# Substitutions in a nanobody against an Xre family antitoxin

A tryptophan, the only one in the target sequence, sits on a helix beside an exposed strand edge. Together they form the site approached here by a 125-residue nanobody. The target is the Xre family antitoxin component of a toxin-antitoxin system from Bacteroidaceae.

Target sequence: MKTICATMDVMPTSVYRLESGTNNFNLKLLMNYLNAINARIVLSSANKSSVVFSDYEQFIDWLIQTRTQVSYTQRILAEKTGITHVTIANIESKKNVVTIDYFLKIIEVLNYELNIESI

Starting nanobody: DVQLVESGGGSVQAGGSLRLSCAASGKSLLSYAVGWFRQAPGKEREGVAAGLPSKNFYYYADSVKGRFTVSLDNAENTVYLQMNSLKPEDTALYYCAAFRSISFVTLDENFYDYWGQGTQVTVSS

Backbone model:
Amino acid sequence: MKTICATMDVMPTSVYRLESGTNNFNLKLLMNYLNAINARIVLSSANKSSVVFSDYEQFIDWLIQTRTQVSYTQRILAEKTGITHVTIANIESKKNVVTIDYFLKIIEVLNYELNIESI
Amino acid sequence: DVQLVESGGGSVQAGGSLRLSCAASGKSLLSYAVGWFRQAPGKEREGVAAGLPSKNFYYYADSVKGRFTVSLDNAENTVYLQMNSLKPEDTALYYCAAFRSISFVTLDENFYDYWGQGTQVTVSS
């Protein structure tokens, strides 16, 4: 989270709301901002692994493959994150763009932590 | 399904360079995420580099950033790992791997379905 906060110091006020718990900011907006400043999201596993996306669509594909790999249904992921099953389904079908607070809950349950790296 | 064969391993002095090749048959690597992994004796296998050749999008482990570069020769359906400024710590059996995806890159070996046999790289002081 320190890496996101450092990056956000140069961003509009709406980006600062991420740490205040607002749901107005979504992952697609964050990725667009990071791309504009030559940075990117990197997800790190406690195990050894890093995952990198070039765009938001790639996050959705990764989410589906990763939860499936650990045998989590959408309902199991919902239970573990505290996010409703309907919301998980809408995120994965791309009907809704995931908010940053939900994104962080999801990756934590999948045993990943967020990092921001310069390109 | 794709079959992978690594080559180009060998012995080199520290500071030297070496290029590994991963030749693929069966399917075009443009439909795959590709990765390079290595395993030193007595250590767990670790991801070194990964990429989406179709998007020219590559990611590197911190230990090799700036020294290693992945590239594709589409005409030969071959992925290369160019290794520069080699250190004794780079000594390992190197594997090429792939899984069907054009979406993301990962250094998590559990995503990879297809693996080569490995090629040995030895870096002497």

All structures and binding outcomes here are computed, not measured. Residues are numbered sequentially along each chain, not by an antibody scheme.

At the start, the binder's CDR3 loop pairs its backbone with target Ser50 and Val52 and rests Phe104 against the target's tryptophan, Trp62. From the binder's CDR2 loop, Phe57 and Tyr59 cover the neighbouring surface.

Variant 1. Changing binder Tyr59 to His is expected to strengthen the complex. Tyrosine hydrogen-bonds to target Glu117, whereas the smaller histidine bonds to target Ser50 and still lies against Val42 and Val52. The backbone of binder Tyr58 also gains a hydrogen bond to target Arg40, so the shorter ring may let CDR2 settle better. His59 is carried forward.

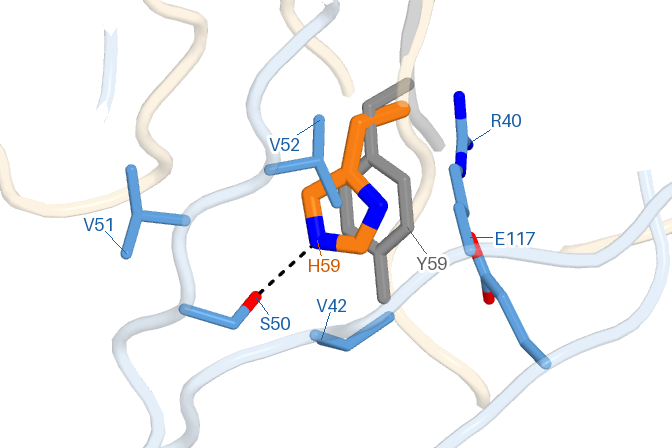
Binder Tyr59 (gray) to His (orange), with target residues in blue, including Arg40, Ser50, Val52 and Glu117. In every panel, a dashed line is a polar contact in that particular model; the discussion ignores those that don't recur across predictions.

Variant 2. With binder Phe57 to Leu and Leu107 to Gln, predicted affinity falls far below that of the best design so far. Phe57 ordinarily covers target Val52, Phe53 and Ser54, while Leu107 pairs its backbone with target Ser50. The variant cannot be placed reliably, so its contacts are unknown and neither substitution can be singled out.

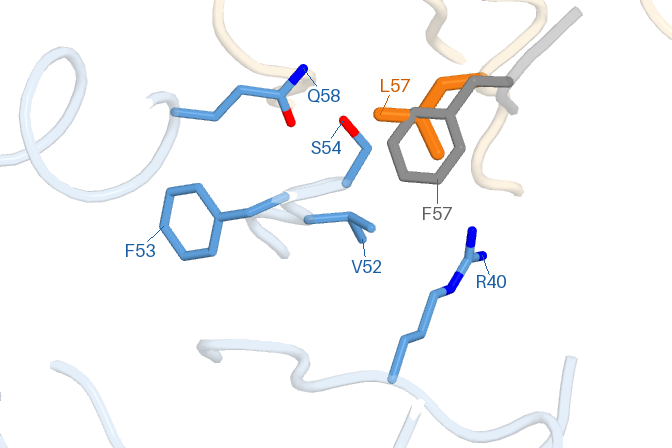
Binder Phe57 to Leu, beside target Val52, Phe53 and Ser54.

Variant 3. Binder Phe57 to Ile, placed alone in the best design so far, seems unfavorable to modelled binding. Isoleucine keeps the contact with target Ser54 but loses Val52 and Phe53. A broad, flat ring probably spans this stretch better than a short, branched chain. Phe57 stays.

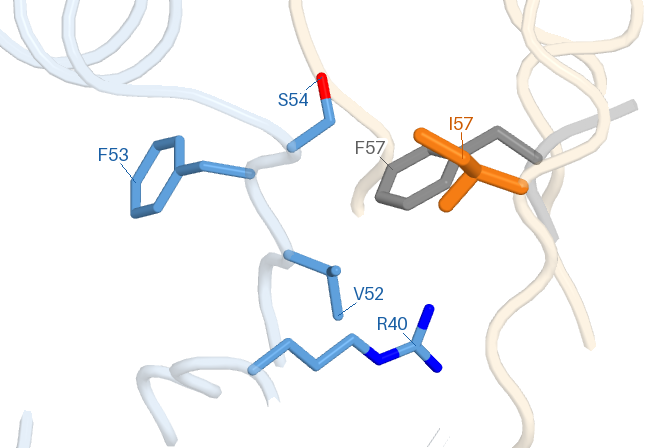
Binder Phe57 to Ile, with target Arg40, Val52, Phe53 and Ser54.

Variant 4. Changing binder Tyr58 to Leu and Arg100 to Lys makes the nanobody a better predicted binder. Position 58 bonds to target Arg40 through its backbone with either side chain, and position 100 in CDR3 has no lasting target contact before or after. The contacts do not explain the gain. Both substitutions are kept.

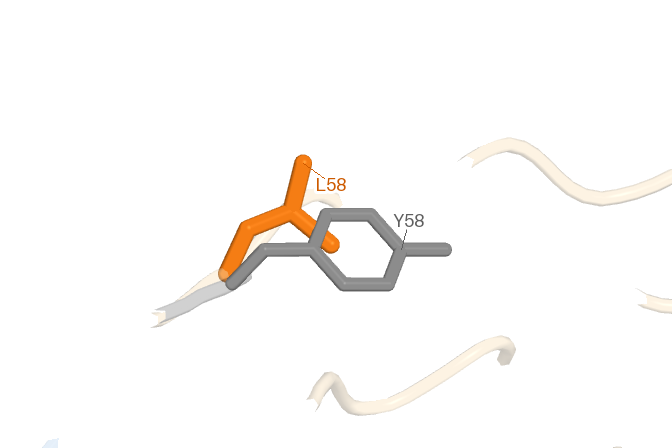
Binder Tyr58 to Leu, with no target residue near enough to draw.

Variant 5. Binder His59 to Tyr with Thr106 to Val is computed to disfavor complex formation strongly. Tyrosine trades the hydrogen bond to target Ser50 for one to Glu117. Valine still touches target Val51 but lacks the hydroxyl that bonds to the Ser50 backbone, and binder Phe104 loses contact with that same Val51. Either substitution may contribute, and neither is kept.

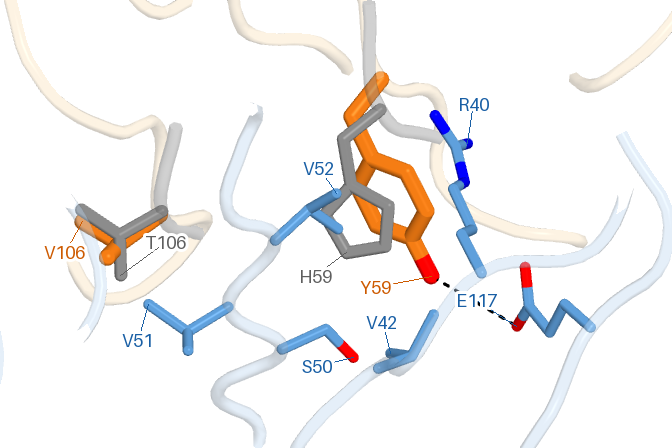
Binder His59 to Tyr and Thr106 to Val, around target Ser50, Val51 and Glu117.

Variant 6. Under binder Phe104 to Met and Leu107 to Val, interaction with the target is predicted to be heavily disfavored. Beforehand, the ring nestles among target Val51, Phe53, Trp62 and Gln65, and Leu107 makes its backbone bond to target Ser50. Lost aromatic packing is a plausible cause, but no trustworthy arrangement emerges to test that idea.

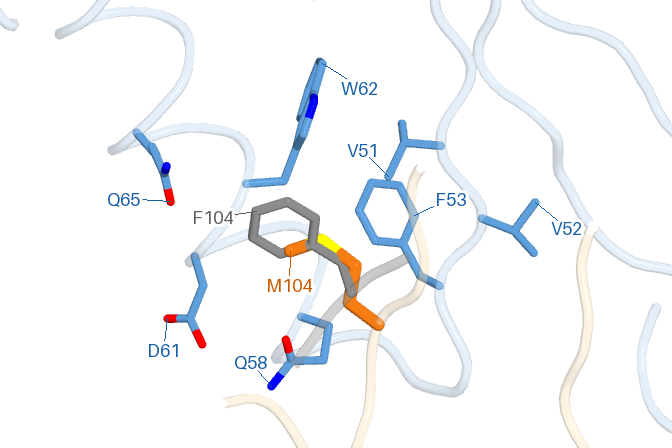
Binder Phe104 to Met, among target Val51, Phe53, Trp62 and Gln65.

Variant 7. Binder Ser103 to Asn with Asn110 to Gln, both in CDR3, is expected to weaken the complex. Position 103 still hydrogen-bonds to target Gln58 and Asp61, though it now reaches Gln58 through its backbone. Position 110 only grazes target Gln69 either way, and binder Asp108 gains a bond to target Tyr112. These contacts offer no clear reason for the loss, and the pair is dropped.

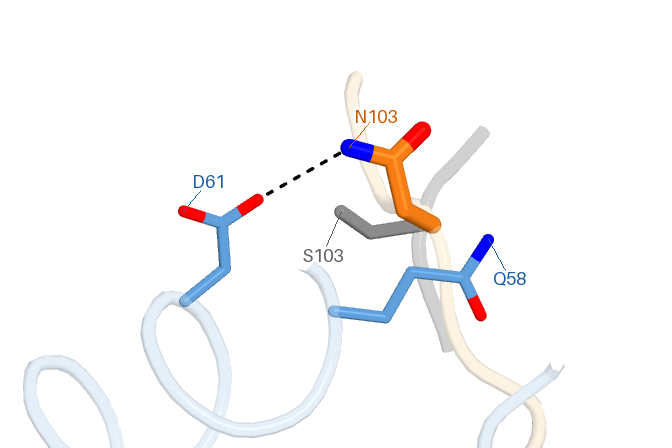
Binder Ser103 to Asn, with target Gln58 and Asp61.

Variant 8. The predicted affinity conferred by binder Phe99 to Asp and Phe111 to Tyr far exceeds that of the best design so far. Tyrosine keeps the ring against target Gln69 and adds packing and a hydrogen bond to Thr66. The backbones of binder Ser101 and Ser103 gain bonds to target Gln65 and Asp61 respectively, and binder Phe104 now touches Asp61 too. The added hydroxyl plausibly suits this polar helix face, although position 99, without steady target contact in either form, could help by shaping CDR3. Both are carried forward.

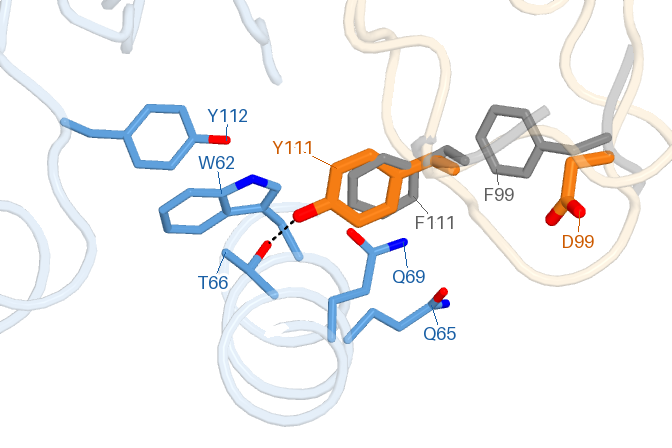
Binder Phe111 to Tyr and Phe99 to Asp, with target Trp62, Gln65, Thr66 and Gln69.

Variant 9. Changing binder Phe57 to Leu and Val105 to Gly makes the nanobody a much poorer predicted binder, with no dependable placement on the target. Both original side chains rest on target Val52, and Val105 also pairs with its backbone. Removing the ring and introducing flexible glycine may strip that packing and loosen the pairing.

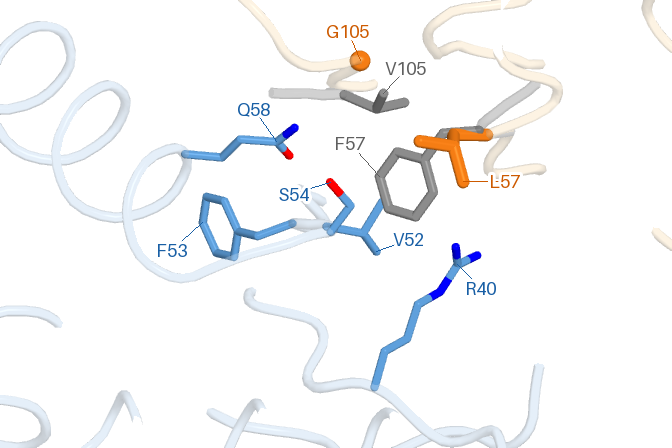
Binder Phe57 to Leu and Val105 to Gly, laid onto the earlier design's pose near target Val52, Phe53 and Ser54.

Variant 10. Binder Val105 to Ile, on its own, appears highly unfavorable to computed binding. Both the backbone bond and the packing with target Val52 persist, so the contacts leave the drop unexplained. There may simply be little room for another methyl group. Val105 stays.

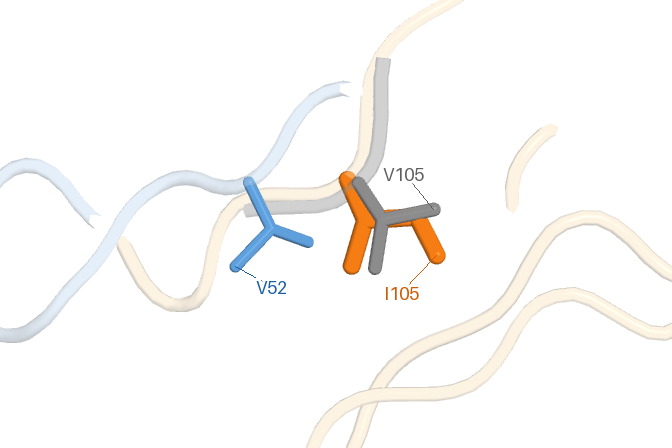
Binder Val105 to Ile, against target Val52.

Variant 11. Binder Ser101 to Gly with Ser103 to Val is modelled as strongly disfavoring complex formation. Glycine retains the backbone bond to target Gln65, and valine the one to target Gln58. However, both hydrogen bonds from position 103 to target Asp61 give way to simple packing. A nonpolar group beside a carboxylate is probably costly, and glycine may also slacken the loop.

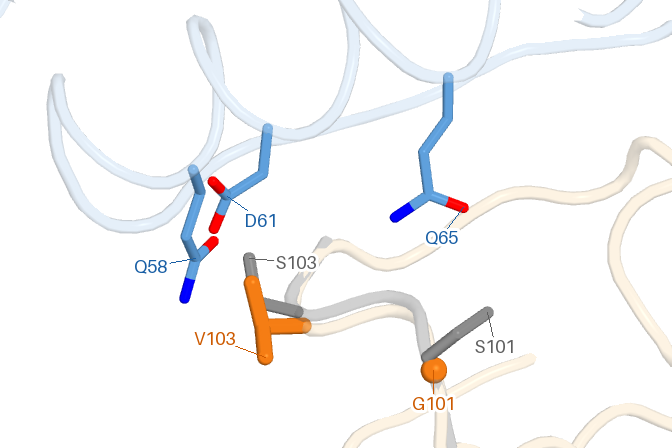
Binder Ser103 to Val and Ser101 to Gly, with target Gln58, Asp61 and Gln65.

Variant 12. Under binder Phe104 to Leu and Asn110 to Ala, the interaction is expected to be much weaker. Where phenylalanine reaches target Val51, Phe53, Asp61 and Trp62, leucine reaches only Trp62. Position 110 loses its backbone bond to target Gln69, and binder Ser101 and Ser103 lose theirs to target Gln65 and Asp61. CDR3 appears to sit less snugly along the helix, and both substitutions are discarded.

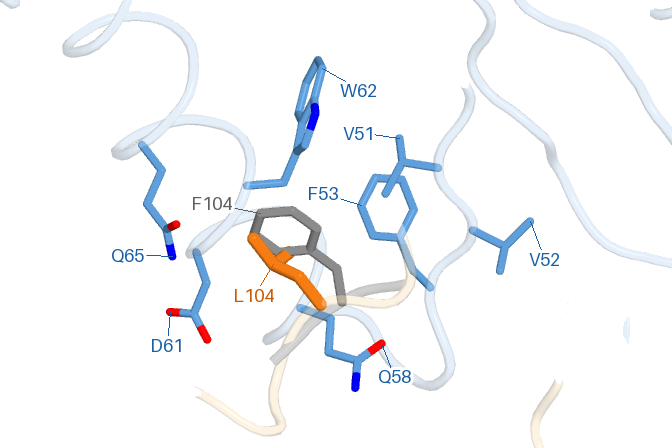
Binder Phe104 to Leu, among target Val51, Phe53, Asp61 and Trp62.

Variant 13. Binder Leu58 to Tyr with Glu109 to Pro is expected to strengthen the complex. Position 58 keeps its backbone bond to target Arg40, position 109 has no persistent target contact either way, and binder Thr106 loses its bond to the target Ser50 backbone. The contacts do not account for the improvement, though proline might stiffen CDR3 usefully. Both are kept.

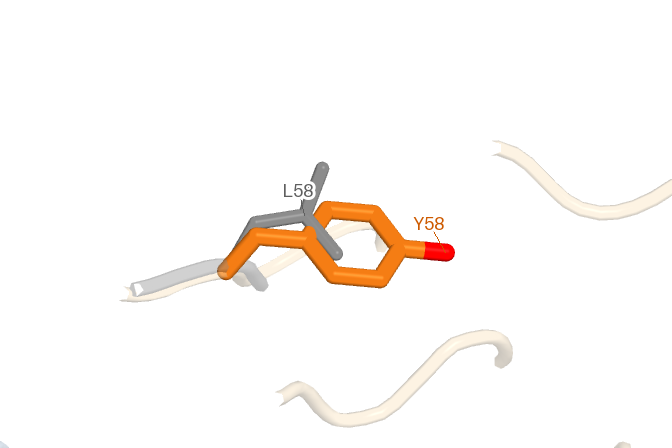
Binder Leu58 to Tyr, with no target residue within drawing range.

Variant 14. The predicted affinity conferred by binder Lys55 to Arg and Asp108 to His trails that of the best design so far. Arginine, in CDR2, preserves the salt bridge to target Asp55 and adds a hydrogen bond to Ser54. Position 108 stays against target Ser49, and binder Thr106 regains its bond to target Ser50. The added bonds cannot explain a loss, a reminder that more contacts need not mean a better design. Neither substitution is retained.

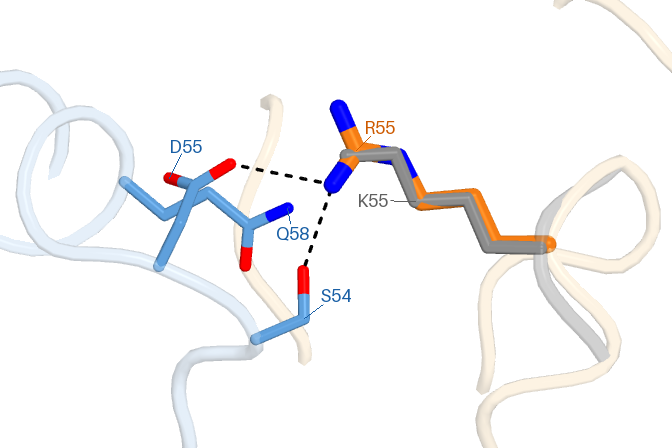
Binder Lys55 to Arg, near target Ser54, Asp55 and Gln58.

Variant 15. Changing binder Thr106 to Tyr and Asp108 to Tyr gives a far poorer predicted binder. Both positions keep their packing, and Tyr106 adds hydrogen bonds to target Trp62 and Thr66. Meanwhile, binder Tyr111 loses its own bond to Thr66, and binder Ser103 and Asn110 lose backbone bonds to target Asp61 and Gln69. The extra bulk seems to displace established interactions along the helix.

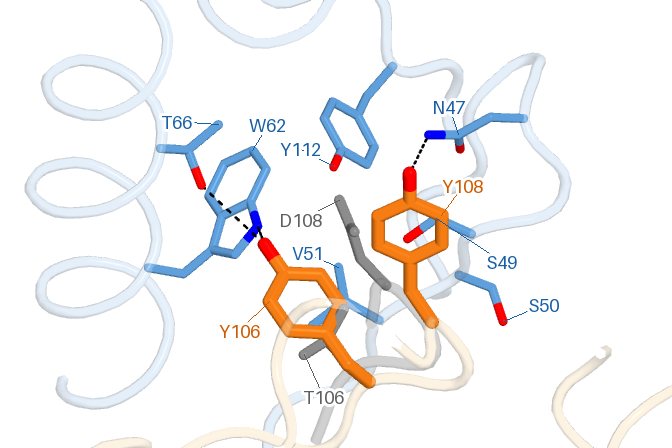
Binder Thr106 to Tyr and Asp108 to Tyr, with target Ser49, Val51, Trp62 and Thr66.

Variant 16. Binder Tyr58 to Asp with Phe104 to Leu is computed to disfavor complex formation sharply. The variant's position is too uncertain to tell what becomes of the backbone bond to target Arg40 or the packing around target Trp62. As in variants 6 and 12, suspicion falls on the missing ring, but its effect is not isolated.

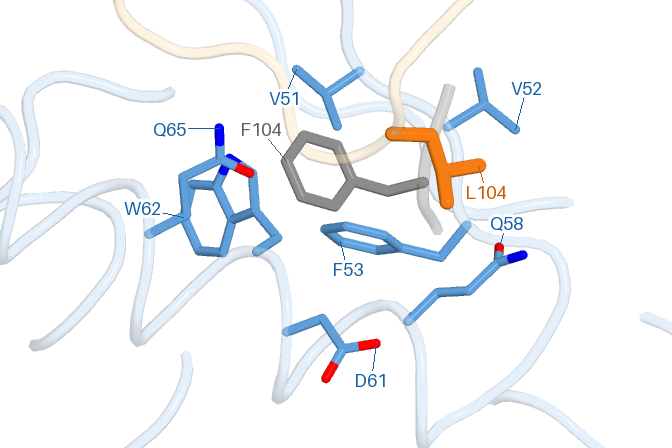
Binder Phe104 to Leu, with target Phe53, Trp62 and Gln65.

Variant 17. Under binder His59 to Tyr alone, the interaction is predicted to be disfavored. Hydrogen bonds to target Arg40 and Ser50 are exchanged for one to Glu117. Binder Lys55 loses its salt bridge, and binder Phe57 leaves target Phe53 and Ser54. Gains between binder Ile102 and target Gln65, and between binder Thr106 and target Ser50, apparently do not compensate. The result agrees with variant 1, and His59 stays.

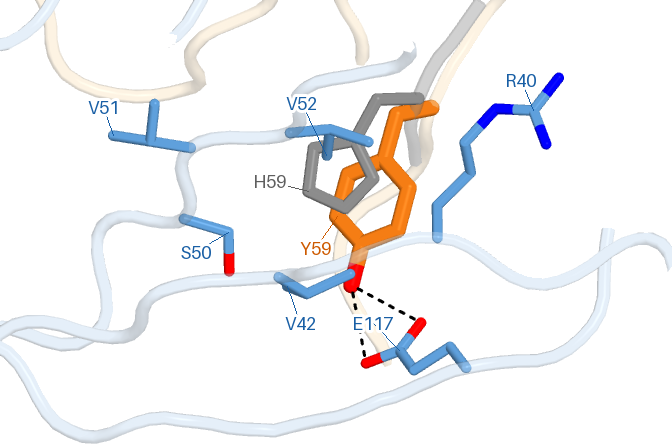
Binder His59 to Tyr, with target Arg40, Val42, Ser50 and Glu117.

The best design overall is variant 13, predicted to bind far better than the starting nanobody and with a confidently modelled interface. It carries Tyr59 to His, Phe99 to Asp, Arg100 to Lys, Glu109 to Pro and Phe111 to Tyr.

Final sequence: DVQLVESGGGSVQAGGSLRLSCAASGKSLLSYAVGWFRQAPGKEREGVAAGLPSKNFYHYADSVKGRFTVSLDNAENTVYLQMNSLKPEDTALYYCAADKSISFVTLDPNYYDYWGQGTQVTVSS

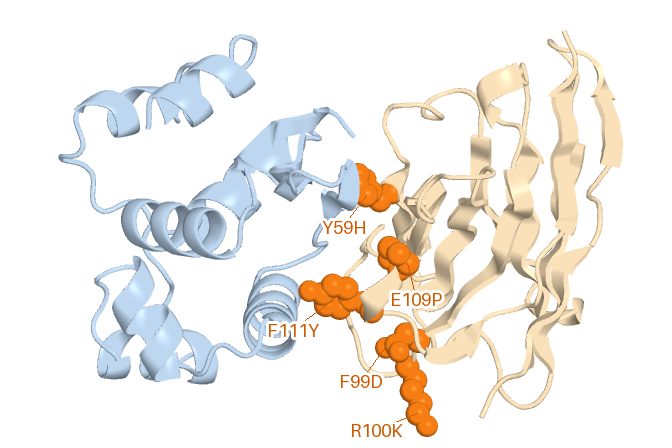
The whole final complex, with the target pale blue, the binder pale orange and side chains that differ from the start as orange spheres.

Along the target's strand edge, the predictions favor backbone pairing from binder positions 105 and 107, with valine rather than isoleucine at 105. In CDR2 they favor an aromatic Phe57 across target Val52 to Ser54, and a compact, hydrogen-bonding His59 beside target Ser50. Single substitutions support all three side-chain preferences.

The remaining preferences rest on paired substitutions and are less certain. The predictions favor binder Phe104 against target Trp62, a small polar Ser103 beside target Asp61, and Tyr111 reaching target Thr66. Binder Asp99, Lys100 and Pro109 accompany predicted gains without steady target contact. The changes to avoid are losing the rings at binder positions 57 and 104, adding bulk at 105 or 106, and making 103 larger or nonpolar.